Tuning a nanobody against an ABM domain protein

The target is an ABM domain-containing protein from Catenulispora.

Target sequence: MSILSHARFTASEGQTESFERIIAELAARAIAEPGTLMYRFFRGTPGTYAVIEQYADAEAAQAHQAANADLLAQIDGCTKEVSITLHGPVGPEIREWAQQAPNVTLFEEPI

Starting nanobody, numbered sequentially along its chain: EVQLVESGGGLVQAGGSLRLSCVASGINISGLFMAWYRQPPGNERDWVATIDGDTLSYADSVKGRFTVSRDNAKNTLYLQMNSLEPEDTATYYCWDHPHRIWGQGTLVTVSS

This is the structural model for those sequences.
């Protein structure tokens, strides 16, 4: 069962160019990852962005983070706010993180 | 309450070394995705180094000179900074990605 993630970002003031440069590189890397089935960024109102992500399973989602920790850290450095909605069987490690993270909402069970 | 407290900053001459510490409380940092950033005077905060589990990553400007590490027993993240240059002058911040917590920072000044 795949995992679906929707993240919404507000870039820090004056940092939209940096934010967009970093997410372009991240999207390019993500298409080479065997377990990453979809990874697409969208622009909202000025300074806001969304990414829609799909992973084959929890292991693939964890592999994506491990492979891209450098770019994800760079995004963190130019992000004012982020909210994340996760869907699917994320496994115990991701579940524990999601339960402790104030900006994450988790829906594990499909109907 | 989750807190991150950086220390170890100070004045150092170019070519010198410093080790920064980030002591965490309220969370166990073992295996967590954590990072160091720096903010030069009058500039934006820049990424420096990341540790995620056993995976380490560095900004090009510090690669080969800086080393990030973690001591799980002390619940502390470190940044070893060698061969310091005036361009490394900044306030250094510790970041906890899963909980989205910043520390207050520690100032490093590198004189020529």
């Amino acid at each position: 069962m795949s995992i679906l993630s929707h993240a919404r970002f507000t870039a820090s003031e004056g940092q939209t160019e940096s934010f967009e440069r970093i997410i372009a590189e991240l999207a390019a890397r993500a298409i080479a990852e065997p377990g990453t089935l979809m990874y697409r960024f969208f622009r909202g109102t000025p300074g806001t962005y969304a990414v829609i992500e799909q992973y084959a399973d929890a292991e693939a989602a964890q592999a994506h983070q491990a492979a891209n920790a450098d770019l994800l850290a760079q995004i963190d450095g130019c992000t004012k706010e982020v909210s994340i909605t996760l869907h699917g069987p994320v496994g115990p490690e991701i579940r524990e993180w999601a339960q402790q993270a104030p900006n994450v909402t988790l829906f594990e069970e499909p109907i | 309450e989750v807190q991150l407290v950086e220390s170890g900053g100070g004045l150092v001459q170019a070519g010198g070394s410093l080790r920064l510490s980030c002591v965490a409380s309220g969370i166990n940092i073992s295996g967590l995705f954590m990072a160091w950033y720096r903010q030069p005077p009058g500039n934006e905060r820049d990424w420096v180094a990341t540790i995620d589990g056993d995976t380490l990553s560095y900004a090009d400007s510090v690669k080969g000179r800086f080393t990030v590490s973690r001591d799980n027993a002390k619940n502390t993240l470190y940044l070893q900074m060698n061969s310091l240059e005036p361009e490394d002058t900044a306030t250094y911040y510790c970041w906890d990605h899963p909980h989205r917590i910043w520390g207050q920072g520690t100032l490093v000044t590198v004189s020529s």

None of these binders has been made or tested, so the structures and binding effects are all predictions.

The first variant is D52Q+S57K+R100K. With these mutations, the binder is predicted to hold the target far less firmly. In the starting binder's CDR2, D52 only grazes target Q65, A66 and A69, and S57 rests against target D70. In CDR3, R100 forms a salt bridge with target D76 and lies against V82. The variant has no reliable modelled pose, and the loss cannot be assigned to any one mutation.

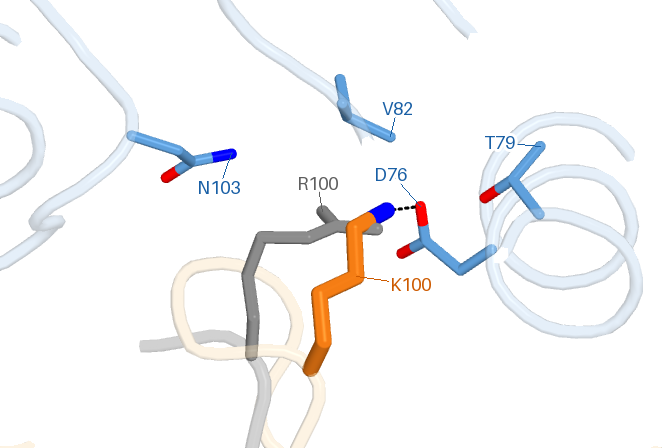
R100K near target D76, T79, V82 and N103, with the old side chain in gray, the new one in orange and target residues in blue. Dashes in these pictures mark polar contacts in a single prediction; the text follows the consensus of the predictions, so the two can differ.

Once R100K is made alone, the binder is expected to grip far more loosely than the starting design, and again its placement is uncertain. Lysine keeps the positive charge but lacks arginine's flat guanidinium group, which can donate several hydrogen bonds. The site around target D76 and V82 probably needs that shape as well as the charge.

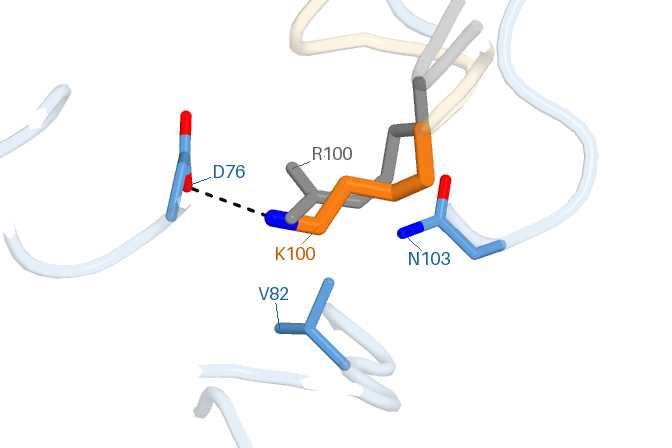
R100K with target D76, V82 and N103.

P98L, in CDR3, appears neutral for predicted binding. Binder P98 lies against target W97 and makes a backbone hydrogen bond with it. Leucine loses that bond, keeps the tryptophan contact and reaches target Q100 and A101. The added packing may offset the lost bond, and the starting design remains the best so far.

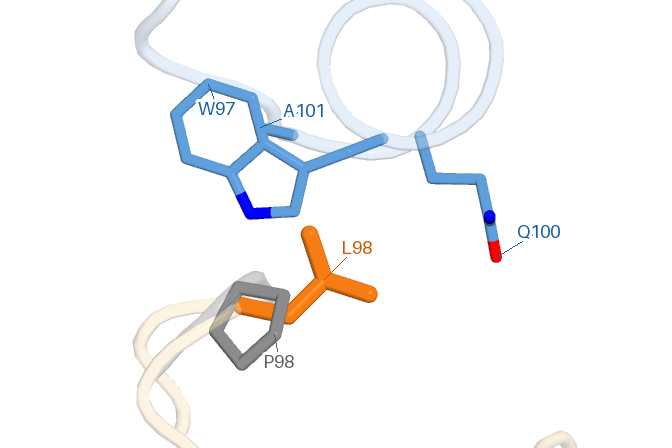
P98L with target W97, Q100 and A101.

With F33P+D52F+H99R, the modelled hold on the target is much weaker. Binder F33, in CDR1, covers Q65, A69, L72 and A73 on a target helix, while D52 skims the same helix and H99 hydrogen-bonds to target Q100. No dependable pose emerges. Replacing the broad phenyl ring with proline could remove much nonpolar packing, but the other mutations may also contribute.

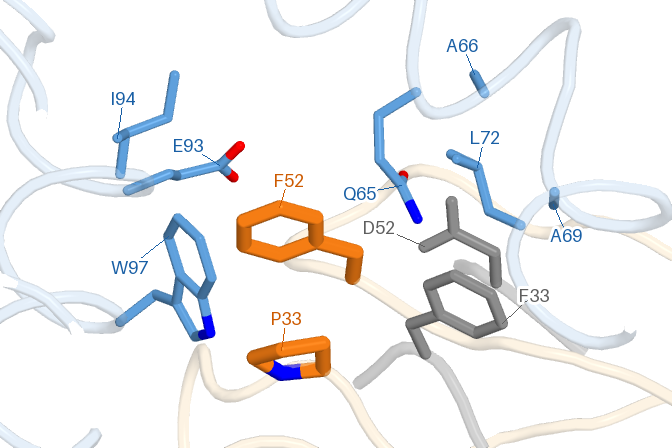
F33P+D52F with nearby target residues, including Q65, A66, A69 and L72.

Once P98V is made, the binder is predicted to grip more tightly, and this becomes the best design so far. Valine stays against target W97 without the backbone hydrogen bond seen with proline. A compact, branched hydrocarbon is a reasonable partner for an indole ring, but the contacts alone do not explain the gain, or why leucine gave none.

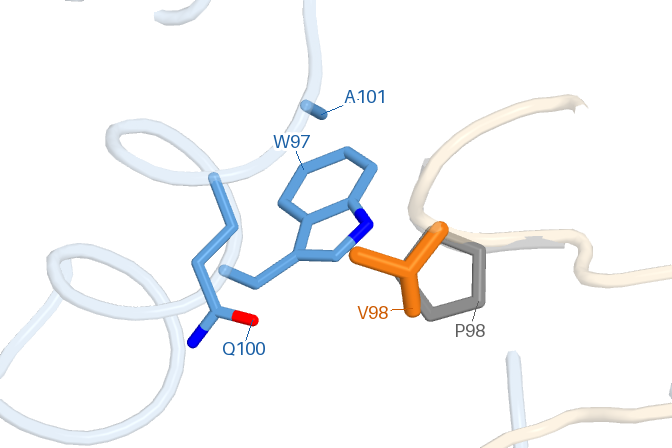
P98V with target W97, Q100 and A101.

D52G+V98P+R100Y appears to compromise predicted binding severely. In the best design so far, binder D52 touches target A69, V98 meets target W97, and R100 pairs with target D76 while lying against V82 and N103. The variant removes the side chain at 52, undoes the valine and gives up the salt bridge. It cannot be placed with confidence, and these effects cannot be separated.

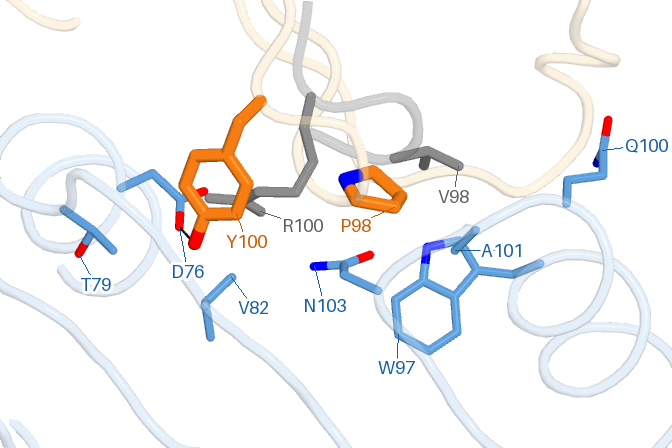
V98P+R100Y with nearby target residues, including D76, V82, W97 and N103.

With D52L, the binder holds the target more firmly in the prediction. Aspartate touched only target A69, whereas leucine packs against Q65, A66 and A69. Alanines offer small nonpolar surfaces and nothing to balance a charge, so a hydrocarbon plausibly suits them better than a carboxylate. L52 joins V98 in the best design so far.

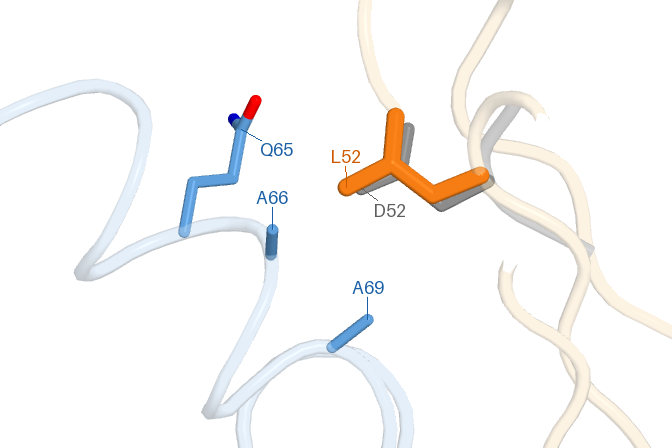
D52L with target Q65, A66 and A69.

Once L52N+S57R+R100G is made, the expected grip is far looser, with no trustworthy pose. Asparagine puts a polar group where binder L52 covered target Q65, A66 and A69. Arginine replaces S57, which only brushed target D70, and glycine removes the side chain that paired with target D76. Any attraction between the new arginine and D70 is apparently unable to make up for the rest.

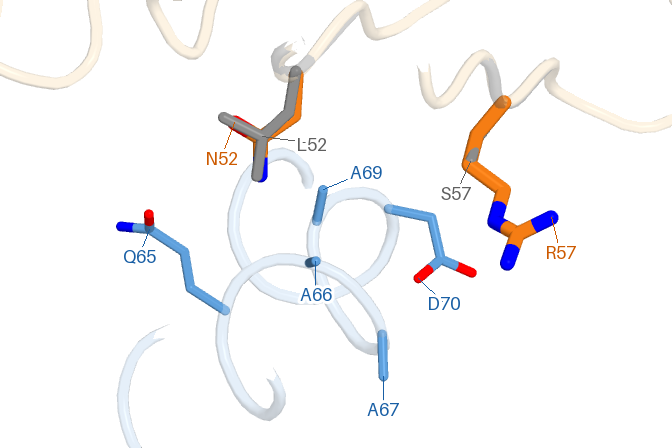
L52N+S57R laid onto the earlier design's pose, near target Q65, A66, A69 and D70.

L52F appears to compromise binding badly in the model, which no longer settles on a pose. Phenylalanine is nonpolar like leucine, but its ring is larger and rigid. The space over target Q65, A66 and A69 probably accommodates a branched chain better than a ring, so hydrophobicity alone is a poor guide here.

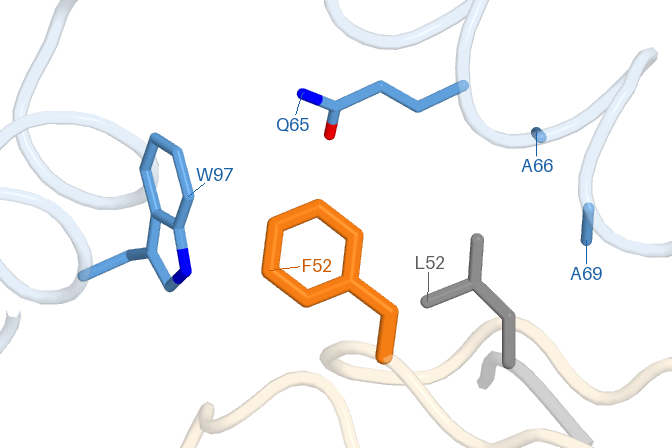
L52F with target Q65, A66, A69 and W97.

With R100Y alone, the binder is predicted to hold the target much less firmly. Tyrosine packs against target T79 and hydrogen-bonds to its backbone, but the salt bridge to D76 and the contacts with V82 and N103 are gone. The new contacts seem a poor exchange. Together with the lysine result, this suggests that the site needs arginine's combination of charge, reach and shape.

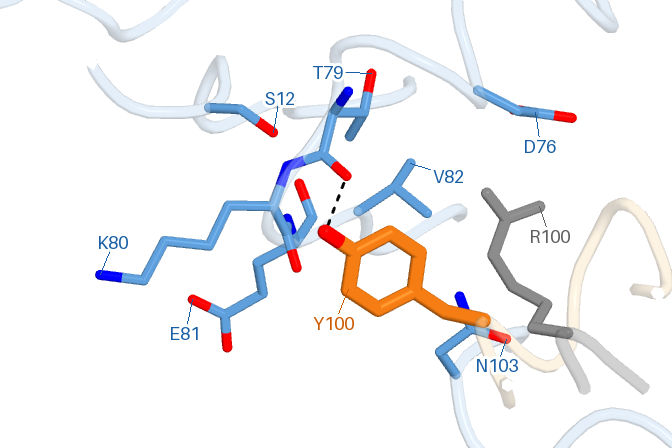
R100Y with nearby target residues, including D76, T79, V82 and N103.

Once F33K+T50W+R100N is made, the computed grip is far weaker and the pose is unresolved. Lysine brings a charge to the largely nonpolar patch that binder F33 covered. Tryptophan adds bulk where T50, in CDR2, sits against target A69, and asparagine cannot form the salt bridge to target D76. Each is a plausible liability, although none is isolated here.

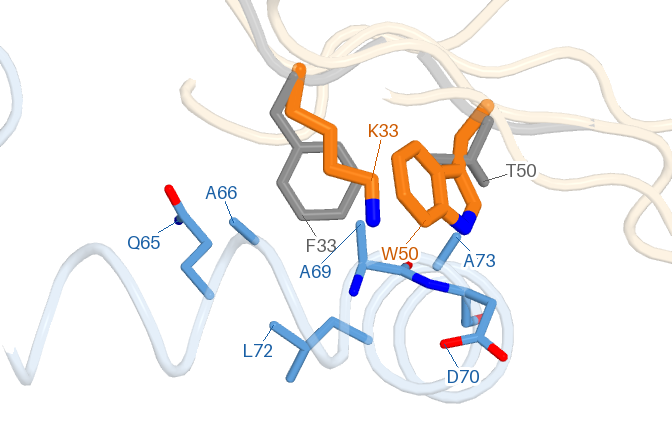
F33K+T50W laid onto the earlier design's pose, near target Q65, A69, L72 and A73.

T55V appears to be neutral in the prediction and is not carried forward. Binder T55, in CDR2, makes only glancing contact with target A66, and valine does the same. Exchanging a hydroxyl for a methyl probably matters little when so little of the side chain meets the target.

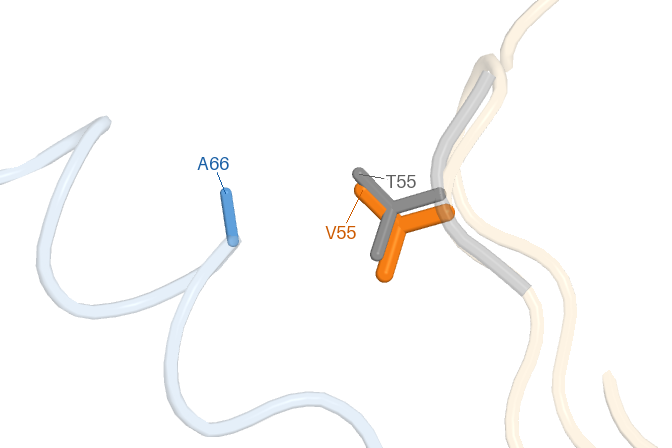
T55V with target A66.

With V98I, the binder is expected to hold the target about as firmly as the best design so far. Isoleucine rests against target W97 just as valine does, and its extra carbon finds no new partner. Both branch at the beta carbon, unlike leucine, which may suit this loop. Valine is retained.

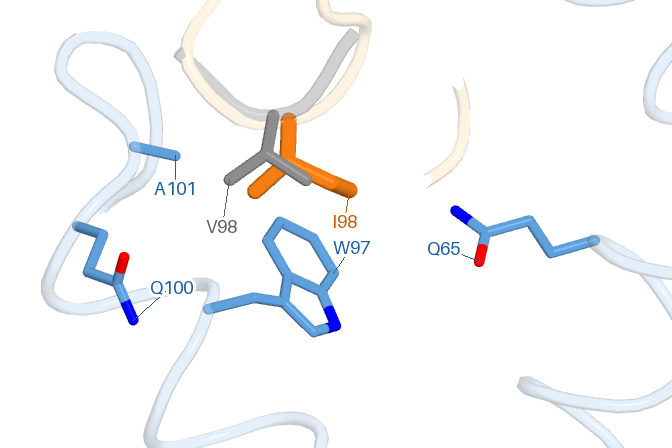
V98I with target Q65, W97, Q100 and A101.

Once F33L+W95S+H97R is made, the binder is predicted to grip more loosely. Leucine keeps only target A69 from the patch under F33. Binder W95, in CDR3, packed against target D76 and hydrogen-bonded to it, whereas serine makes no lasting contact. Arginine replaces the hydrogen bond from binder H97 to D76 with a salt bridge and packs against target L72 and D76. Binder H99 also gains a hydrogen bond to the backbone of target Q100. The lost aromatic packing may outweigh these additions, but the individual costs are unresolved.

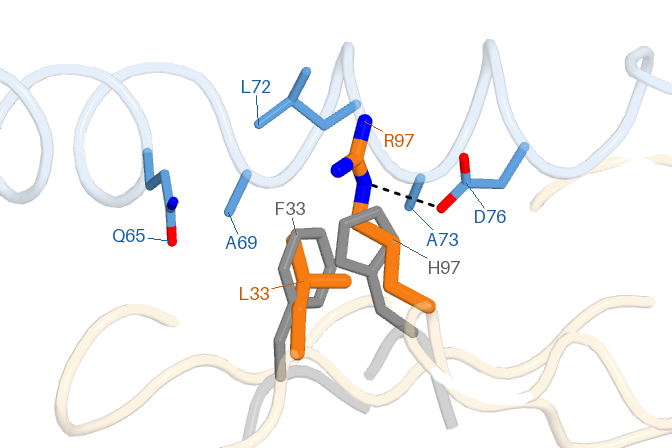
F33L+H97R with target Q65, A69, L72, A73 and D76.

F33Y appears to compromise modelled binding severely, leaving no convincing pose. The only addition is a hydroxyl at the tip of the ring. Since phenylalanine already lies against target Q65, A69, L72 and A73, that hydroxyl may lack room, or be buried without a hydrogen-bonding partner.

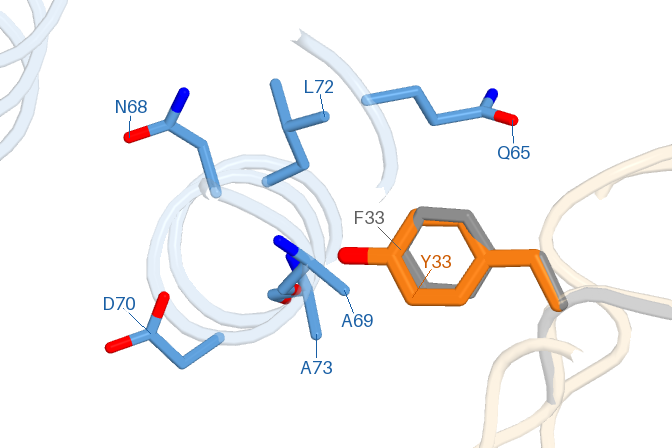
F33Y laid onto the earlier design's pose, near target Q65, A69, L72 and A73.

With F33W, the predicted hold is far weaker. Tryptophan still touches target Q65 and L72 but loses A69 and A73, and binder L52 loses its contact with target A66. The larger ring seems unable to settle against the alanines and may disturb the neighbouring packing. As with tyrosine, being aromatic is not enough.

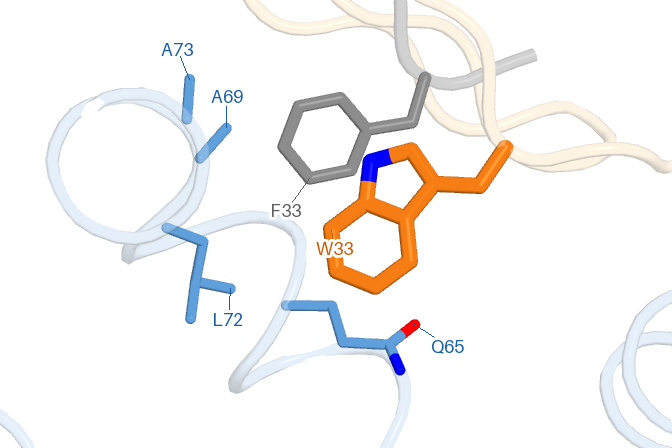
F33W with target Q65, A69, L72 and A73.

Once I27Y+T55A+H99R is made, the binder is expected to grip more tightly, and all three mutations enter the best design so far. Binder position 27, in CDR1, has no stable target contact before or after, and alanine at 55 gives up a faint contact with target A66. Binder H99 only packs against target Q100 in the preceding design, whereas R99 both packs and hydrogen-bonds there. A long hydrogen-bond donor suits a glutamine partner and offers the most visible explanation, but no variant isolates its contribution.

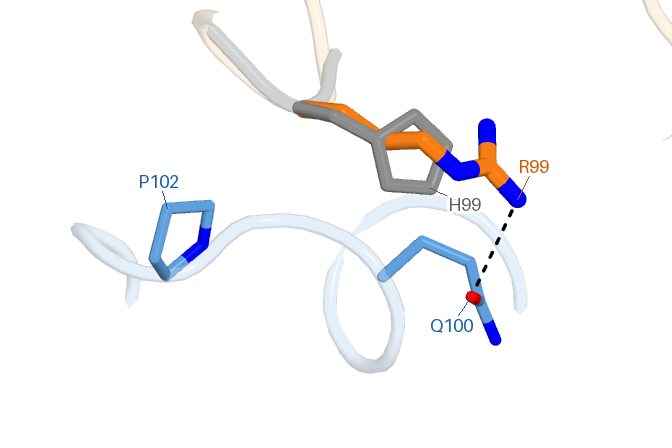
H99R with target Q100 and P102.

H97R on its own appears to compromise predicted binding. Binder H97 hydrogen-bonds to target D76, and arginine instead packs against that aspartate and forms a salt bridge. However, binder R100 loses its own salt bridge to D76. The two arginines probably compete for one carboxylate, so a promising new contact comes at the cost of an established one. Histidine stays.

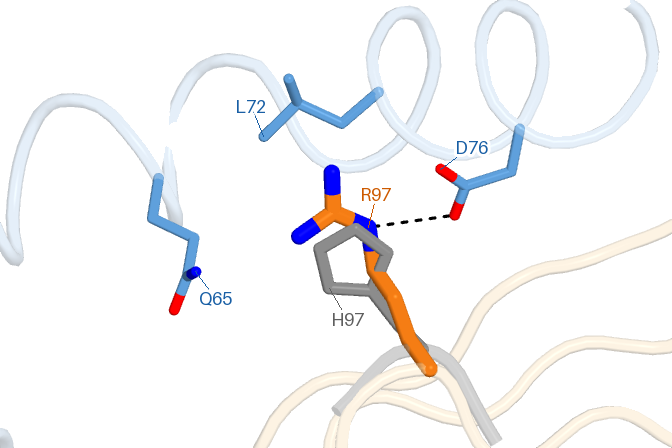
H97R with target Q65, L72 and D76.

With F33L alone, the binder holds the target less firmly in the model. Leucine keeps target A69 and L72 but loses Q65 and A73. Binder Y37 gains a hydrogen bond to the backbone of target G77, which apparently does not compensate. Leucine seems too small to cover this patch, although its predicted cost is milder than that of tyrosine or tryptophan.

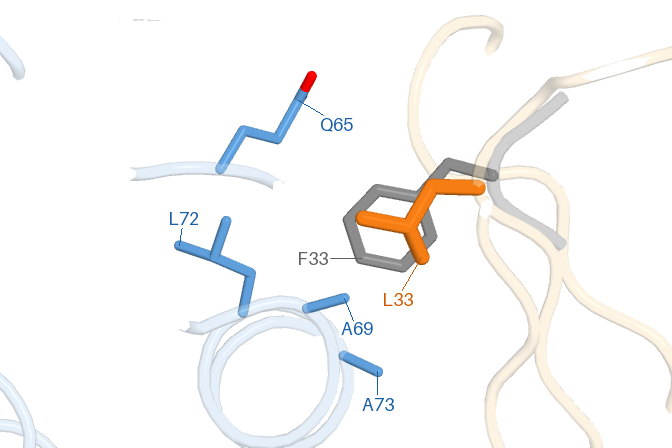
F33L with target Q65, A69, L72 and A73.

The best design overall carries I27Y+D52L+T55A+P98V+H99R. It is predicted to bind far better than the starting nanobody, and its interface is modelled with confidence.

Final sequence: EVQLVESGGGLVQAGGSLRLSCVASGYNISGLFMAWYRQPPGNERDWVATILGDALSYADSVKGRFTVSRDNAKNTLYLQMNSLEPEDTATYYCWDHVRRIWGQGTLVTVSS

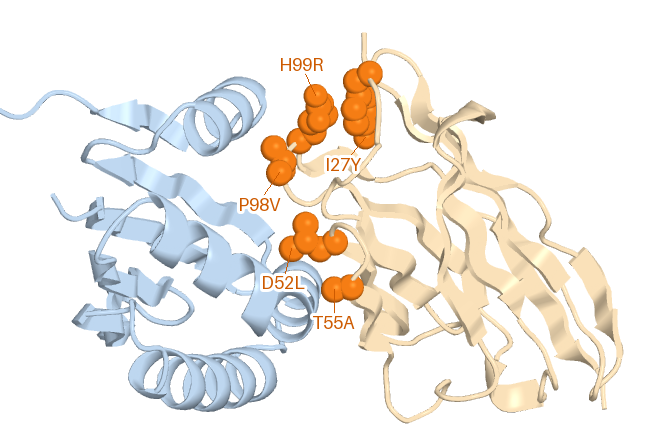
The final complex, with the target in pale blue, the binder in pale orange and the side chains that differ from the start as orange spheres.

The predictions favor closely fitted nonpolar side chains along the target helix from Q65 to A73. Binder position 33 wants phenylalanine, while position 52 does best with leucine among the residues tried. Binder T50 and the framework residues Y37 and W47 also meet this helix, and E44 touches target Q15, but none of these is tested alone.

At target D76, the predictions favor keeping the salt bridge from binder R100, alongside the hydrogen bonds from binder W95 and H97. Beside target W97, binder position 98 suits valine or isoleucine. Arginine at binder 99 fits target Q100, though its benefit is seen only in combination, and position 55 seems tolerant. The changes to avoid are enlarging or shrinking the side chain at 33, placing a phenyl ring at 52, adding a competing arginine at 97, and replacing R100, even with another positive residue.